Q: An arginine sits on a strand of the target, the hydrogenase nickel incorporation protein HypA from Actinomycetota, and a nanobody is modelled against it. Here are the sequences.

Target: MHEAHTASDLVRTAGVVALDEGAERVVSLTVRVGSLSHIDPESLRHQIEWHAKGTVVEGARVEVETGPPFSVDEPDRHASEVVLVSVDVGS

Starting nanobody: QVQLVESGGGLVQPGRSLRLSCAASGYSSYYFYMAWYRQAPGKQRELVASIEVNARTDYADSVKGRFTISRDNGKNTVYLQMNSLKPEDTAVYYCNVGLGDYWGQGTQVTVSS

Folding the sequences together gives this model.
């Protein structure tokens, strides 16, 4: 499933950040869903939570942002993407 | 609360260089997207350069070949090396992280004879 693949990549990337920083876990992560990506934010959230089990990401708050609406005047270069915006780490 | 502190701005002659830096402070966040924007008087804020955690970069056409964005590995510090400065580069330069979520207060760059 497309959302499942994206969620797995997001969890893996967040976990690498925590390990590289010497943190014990990921406290939260923020993901942005482009307005033209056609990905359901709630489905993505559940897929992230599922893939986080057994990793340093388990139990983290998952914040899902929606990118700016379509605009011909100010196009969003991430409009068709799901991107990892930030990771908060902790002990 | 994320706070961004820019430094490195100043007054320089055309053809000279400046290095801007920006550090996030007071927070255990790791940002995957960092950028520099600039705003000249009477103009809209424009993207100058952006960088992702995997070192992928993007530049405004007007600065390609002259400016280089970089970041510290594993830290929330972003740099802008500005070479061959021109009067049209005169602007307040702003640090941005989180794809627009957080902005610095800006540092003035003035390129003048």
């Amino acid at each position: 499933m497309h959302e499942a693949h994206t969620a797995s990549d997001l969890v893996r990337t967040a976990g690498v950040v925590a390990l590289d920083e010497g943190a014990e876990r990921v406290v939260s992560l923020t993901v942005r869903v482009g307005s033209l990506s056609h990905i359901d934010p709630e489905s993505l959230r559940h897929q992230i939570e599922w893939h986080a089990k057994g990793t340093v990401v388990e139990g983290a708050r998952v914040e899902v942002e929606t990118g700016p609406p379509f605009s011909v005047d100010e196009p969003d270069r991430h409009a068709s993407e799901v991107v990892l915006v930030s990771v908060d780490v902790g002990s | 609360q994320v706070q961004l502190v820019e430094s490195g701005g100043g007054l320089v002659q055309p053809g000279r260089s400046l290095r801007l830096s920006c550090a996030a402070s007071g927070y255990s966040s790791y940002y995957f997207y960092m950028a520099w924007y600039r705003q000249a008087p009477g103009k809209q804020r424009e993207l100058v350069a952006s960088i992702e955690v995997n070192a992928r970069t993007d530049y405004a056409d007007s600065v390609k070949g002259r400016f280089t964005i970089s970041r510290d590995n594993g830290k929330n510090t972003v740099y802008l090396q500005m070479n061959s400065l021109k009067p049209e580069d005169t602007a307040v330069y702003y640090c941005n992280v989180g794809l627009g979520d957080y902005w610095g207060q800006g540092t003035q760059v003035t390129v003048s004879s």

How do they meet?

A: That arginine, R32, meets the binder's CDR3, while CDR1 pairs backbone to backbone with the target strand from V85 to V89, beside a helix carrying V17. All structures and outcomes here are computed, not measured. Numbering is sequential along each chain, not by an antibody scheme. Each step makes substitutions in the reference, the best binder so far.

Q: In CDR1, S28 pairs with the target's V89, S29 hydrogen-bonds to D88, and Y30 rests on V17. True or false: S28Y+S29D+Y30F weakens predicted binding.

A: True. Position 28 loses its backbone bond to V89, and D29 sits near the target's D88, where like charges probably repel. F30 keeps the tyrosine's contacts.

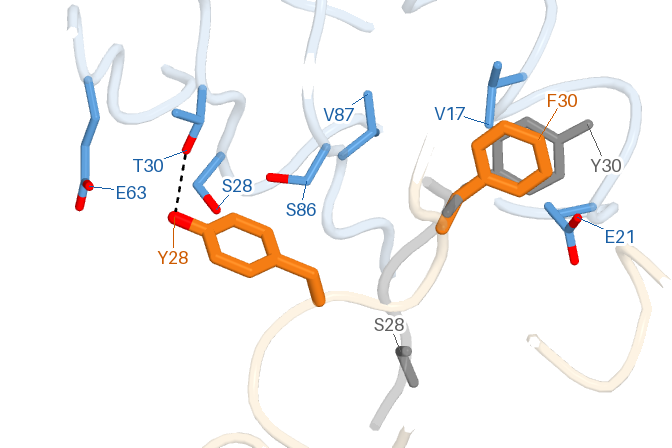
Y30F and S28Y near target V17, T30 and S86, with old side chains gray, new ones orange and target residues blue. Only one of the repeated predictions is pictured each time, with dashes for its possible hydrogen bonds; the discussion ignores those that don't recur across predictions.

Q: The binder's Y31 lies against target S86, and L99 in CDR3 against R32 and H78. Is Y31F+L99G predicted to bind more tightly or more loosely?

A: Far more loosely, and no reliable pose emerges. Glycine may remove needed packing and loosen the loop, though the missing hydroxyl at 31 could also matter.

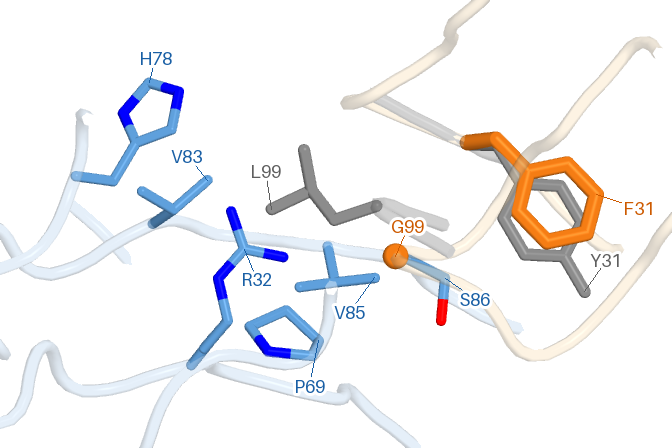
L99G and Y31F with target R32, H78 and S86.

Q: S29 bonds to the target's D88, and Y33 touches H78 and V83. Is S29I+Y33I likely to harm binding?

A: Yes, severely, by prediction. The modelled placement is too uncertain to read, though isoleucine cannot supply serine's hydrogen bond.

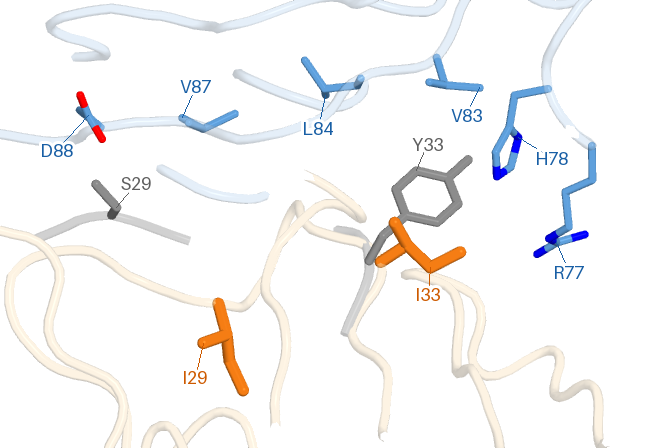
Y33I and S29I laid onto the earlier pose, with target H78, V83 and D88.

Q: The binder's F32 nestles among target T13, V17 and L84 through V87, while A55 in CDR2 has no lasting contact. Is F32M+A55G expected to enhance or reduce affinity?

A: It is expected to enhance it, and becomes the reference. M32 keeps the backbone bond to V85 and touches V17, L84, V85 and V87; G55 stays out of contact. Flexible methionine may fit between helix and strand better than a ring, but neither substitution is tested alone.

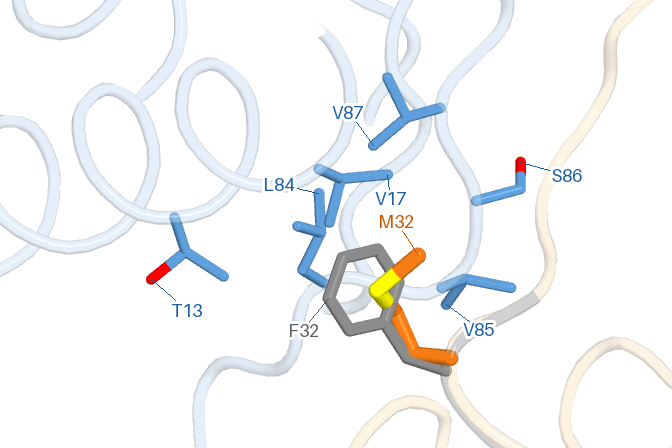
F32M among target T13, V17, L84, V85 and V87.

Q: M32 now fills that hydrophobic patch, and Y33 touches the target's H78. Does M32Y+Y33L raise, lower or preserve predicted binding?

A: It lowers it sharply. Y32 reaches T13 and L84 but loses V17 and V87, and L33 only grazes R77 and H78. A rigid, polar-tipped ring probably suits the patch poorly.

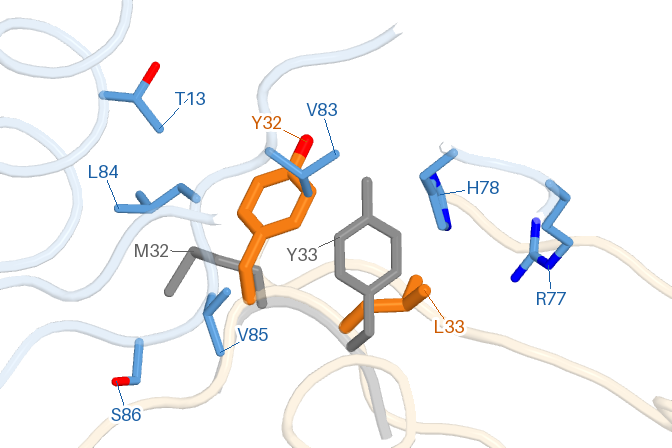
M32Y and Y33L with target T13, H78 and L84.

Q: S28 contacts the target's V89, Y30 covers V17, E21 and V89, and Y31 touches S86. Is S28D+Y30W+Y31H a predicted gain, loss or neutral change?

A: A large loss. The strand pairing appears to slip: H31 takes over Y30's bond to V87, and Y33 takes M32's bond to V85. D28 and W30 hardly reach the target.

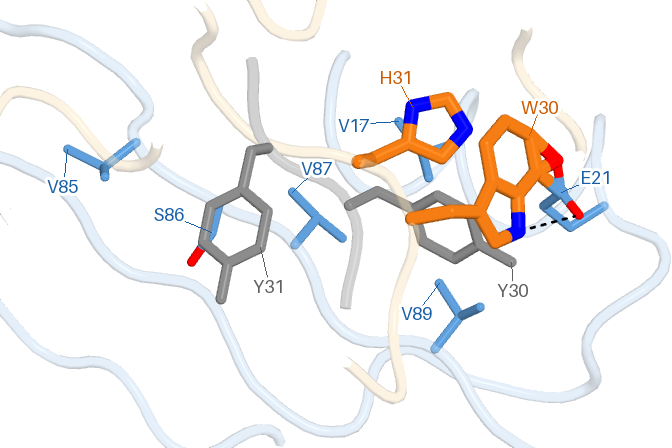
Y30W and Y31H with target V17, E21 and V87.

Q: S28 pairs with target V89, and M32 sits against V17, L84, V85 and V87. True or false: S28M+M32Y weakens predicted binding.

A: True, greatly. M28 keeps serine's contacts, while Y32 again gives up V17 and V87. The repetition casts suspicion on the tyrosine.

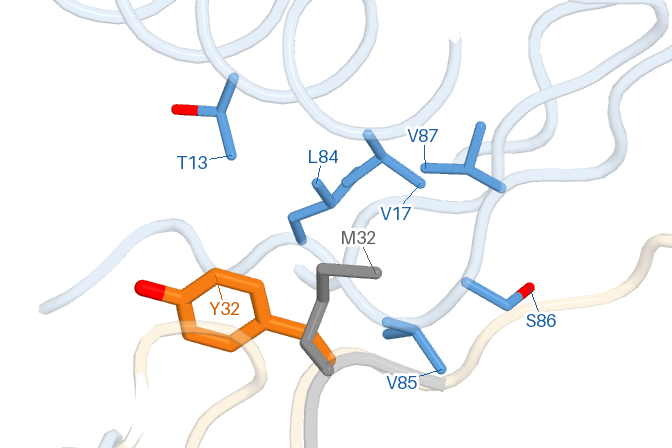
M32Y with target T13, V17, L84 and V87.

Q: With S28 on the target's V89 and S29 bonded to D88, is S28N+S29R predicted to bind more tightly or more loosely?

A: More tightly, so both are carried forward. N28 preserves the V89 contacts, while R29 lies along S86 and forms a salt bridge with D88. Complementary charge is a plausible reason, consistent with the earlier setback involving aspartate here.

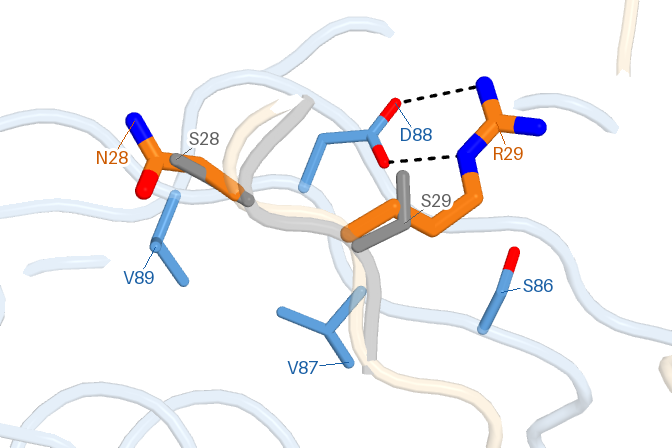
S28N and S29R beside target S86, D88 and V89.

Q: Y30 covers target V17, E21 and V89, while Y33 now just brushes R77, H78 and L84. Is Y30N+Y33L likely to be harmful?

A: Yes, the predicted harm is large. N30 adds a hydrogen bond to V87's backbone but loses V89, and L33 makes no stable contact. Asparagine may be too small to span helix and strand.

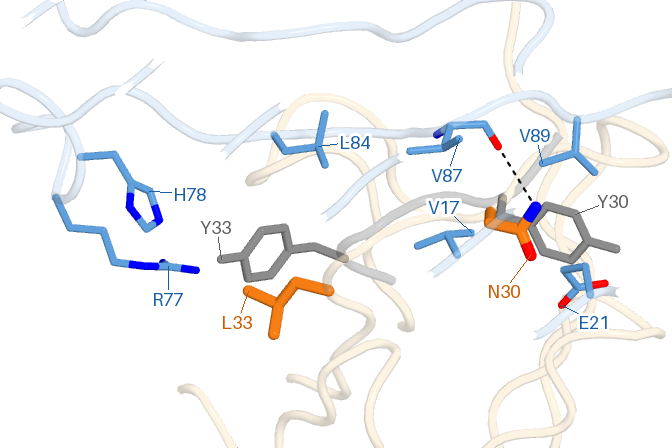
Y30N and Y33L with target V17, H78, V87 and V89.

Q: Y33 remains marginal, V53 in CDR2 skims the target's V17, and D101 in CDR3 forms a salt bridge with R32 but lies near E65. Is Y33L+V53L+D101I expected to enhance or reduce affinity?

A: It is expected to enhance it, giving a new reference. L53 settles onto V17, I101 lies against R32 and E65, and the binder's framework R45 gains a salt bridge with target E74. Added packing and relief of repulsion from E65 may outweigh the lost R32 bridge. L33 again has no stable contact, so it is evidently tolerable here.

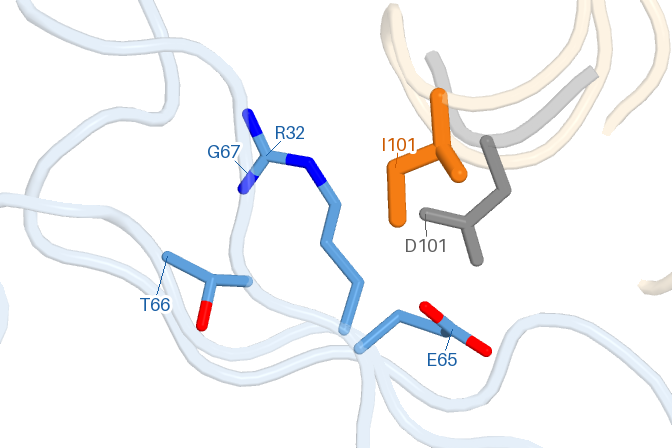
D101I with target R32 and E65, the old binder laid onto the new pose.

Q: Y30 spans target V17, E21 and V89, and L99 touches R32, H78 and V83. Does Y30K+L99F raise, lower or preserve predicted binding?

A: It lowers it substantially, although K30 forms a salt bridge with E21 and F99 also reaches V85. Position 30 loses V89, and the binder's G98 and R45 lose their bonds to R32 and E74. Those losses may outweigh the additions.

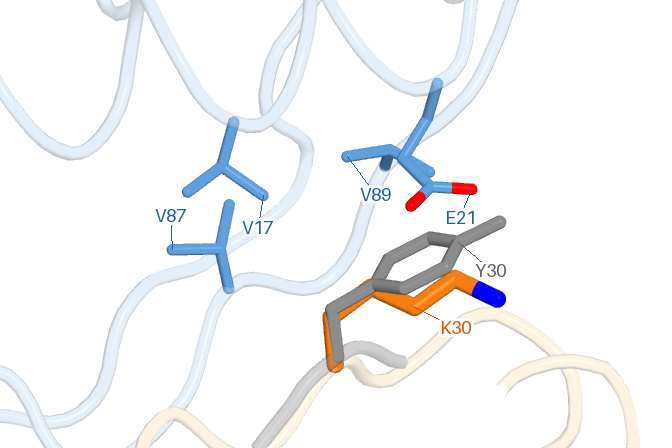
Y30K with target V17, E21 and V89.

Q: Y30 has those same partners, and I101 rests on the target's R32 and E65. Is Y30W+I101W a predicted gain, loss or neutral change?

A: A heavy loss. W30 keeps the tyrosine's contacts, and W101 extends to T66, G67 and P68. The R45 bridge to E74 disappears, but the contacts hardly explain so large a drop.

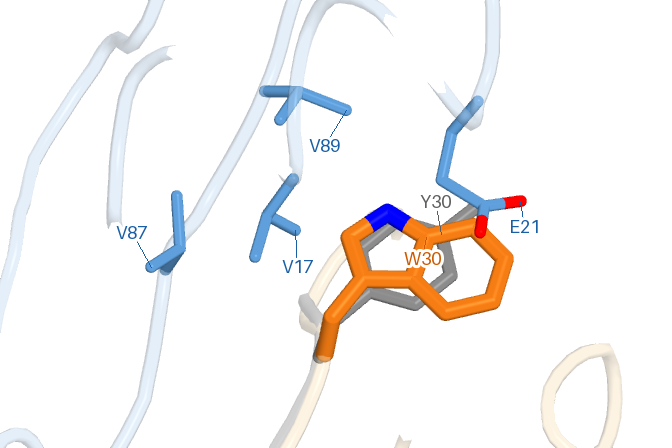
Y30W with target V17, E21, V87 and V89.

Q: Y30 pairs with target V87, and Y31 leans on S86. True or false: Y30W+Y31P weakens predicted binding.

A: True, drastically, with no trustworthy pose. Proline lacks a backbone NH and restricts the chain, so it may disrupt the strand pairing. Tryptophan at 30 also appears only in much poorer variants.

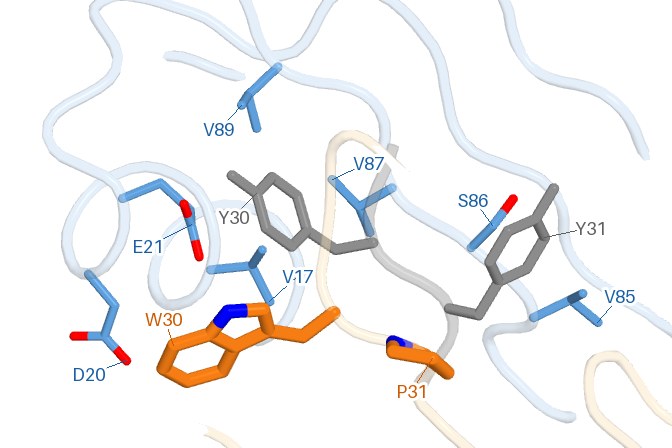
Y30W and Y31P with target V17, E21, S86 and V87.

Q: L53 touches the target's V17, and I101 touches R32 and E65. Is L53V+I101T predicted to bind more tightly or more loosely?

A: More loosely. V53 scarcely reaches V17, and T101 trades its packing for a hydrogen bond to R32. The binder's R45 and Y102 also lose their bonds to E74 and E65. Both sites seem to prefer more hydrocarbon than these smaller residues offer.

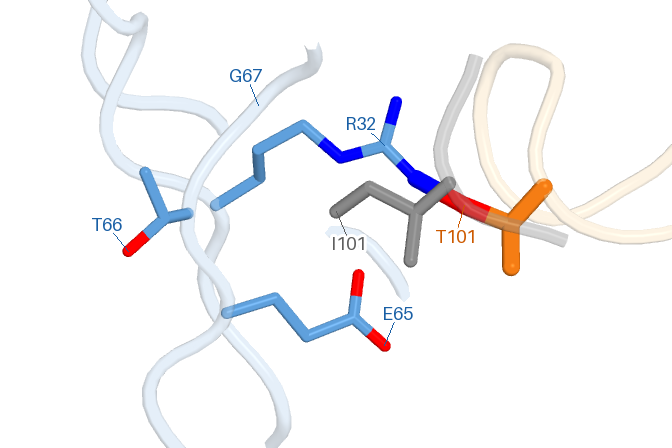
I101T beside target R32 and E65.

Q: M32 contacts target V17, L84 and V85, with L53 also on V17. Is M32L+L53S likely to be harmful?

A: Yes, it is predicted to be very harmful. L32 retains methionine's contacts and adds S86, but S53 falls out of contact. Uncovering V17 is a plausible cause, though leucine's branching at 32 could contribute.

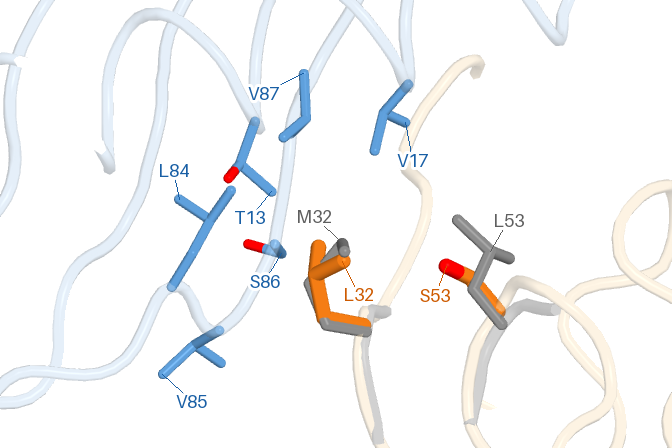
M32L and L53S with target V17, L84, V85 and S86.

Q: R29 forms a salt bridge with the target's D88, and Y30 covers V17, E21 and V89. Is R29T+Y30R expected to enhance or reduce affinity?

A: It is expected to reduce it. T29 holds D88 by a hydrogen bond instead, while R30 bridges to E21 but loses V89, and R45 loses E74. As with lysine, pairing with E21 apparently does not make up for what is given away.

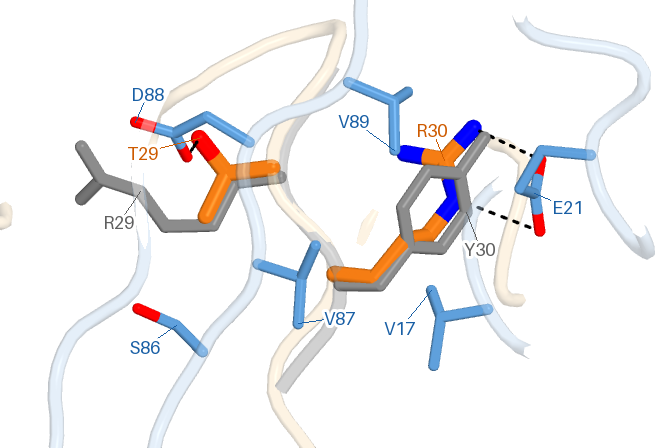
Y30R and R29T with target V17, E21, D88 and V89.

Q: Which design comes out best?

A: The one carrying S28N+S29R+F32M+Y33L+V53L+A55G+D101I. Its predicted binding is far better than the start's, and its interface is modelled with confidence.

Final nanobody: QVQLVESGGGLVQPGRSLRLSCAASGYNRYYMLMAWYRQAPGKQRELVASIELNGRTDYADSVKGRFTISRDNGKNTVYLQMNSLKPEDTAVYYCNVGLGIYWGQGTQVTVSS

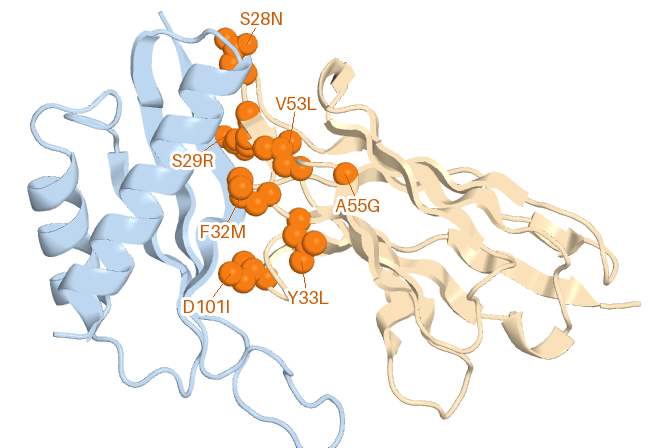
The whole final complex, target pale blue and binder pale orange, with side chains that differ from the start as orange spheres.

Q: What does this target want from a binder?

A: The predictions favor a CDR1 whose positions 28, 30 and 32 pair by backbone with the target's V89, V87 and V85. They favor arginine at 29 facing D88, tyrosines at 30 and 31, and methionine at 32 with leucine at 53 covering V17. In CDR3, they favor leucine at 99 and isoleucine at 101 around the target's R32, with framework R45 reaching E74. Position 33 needs no direct contact.

They disfavor acidic residues near the target's D88 or E65, tyrosine at 32, proline within the paired strand, and smaller residues at 53 or 99. Every variant replacing Y30 also fares worse. Since substitutions always come in groups, each preference for a single position remains an inference.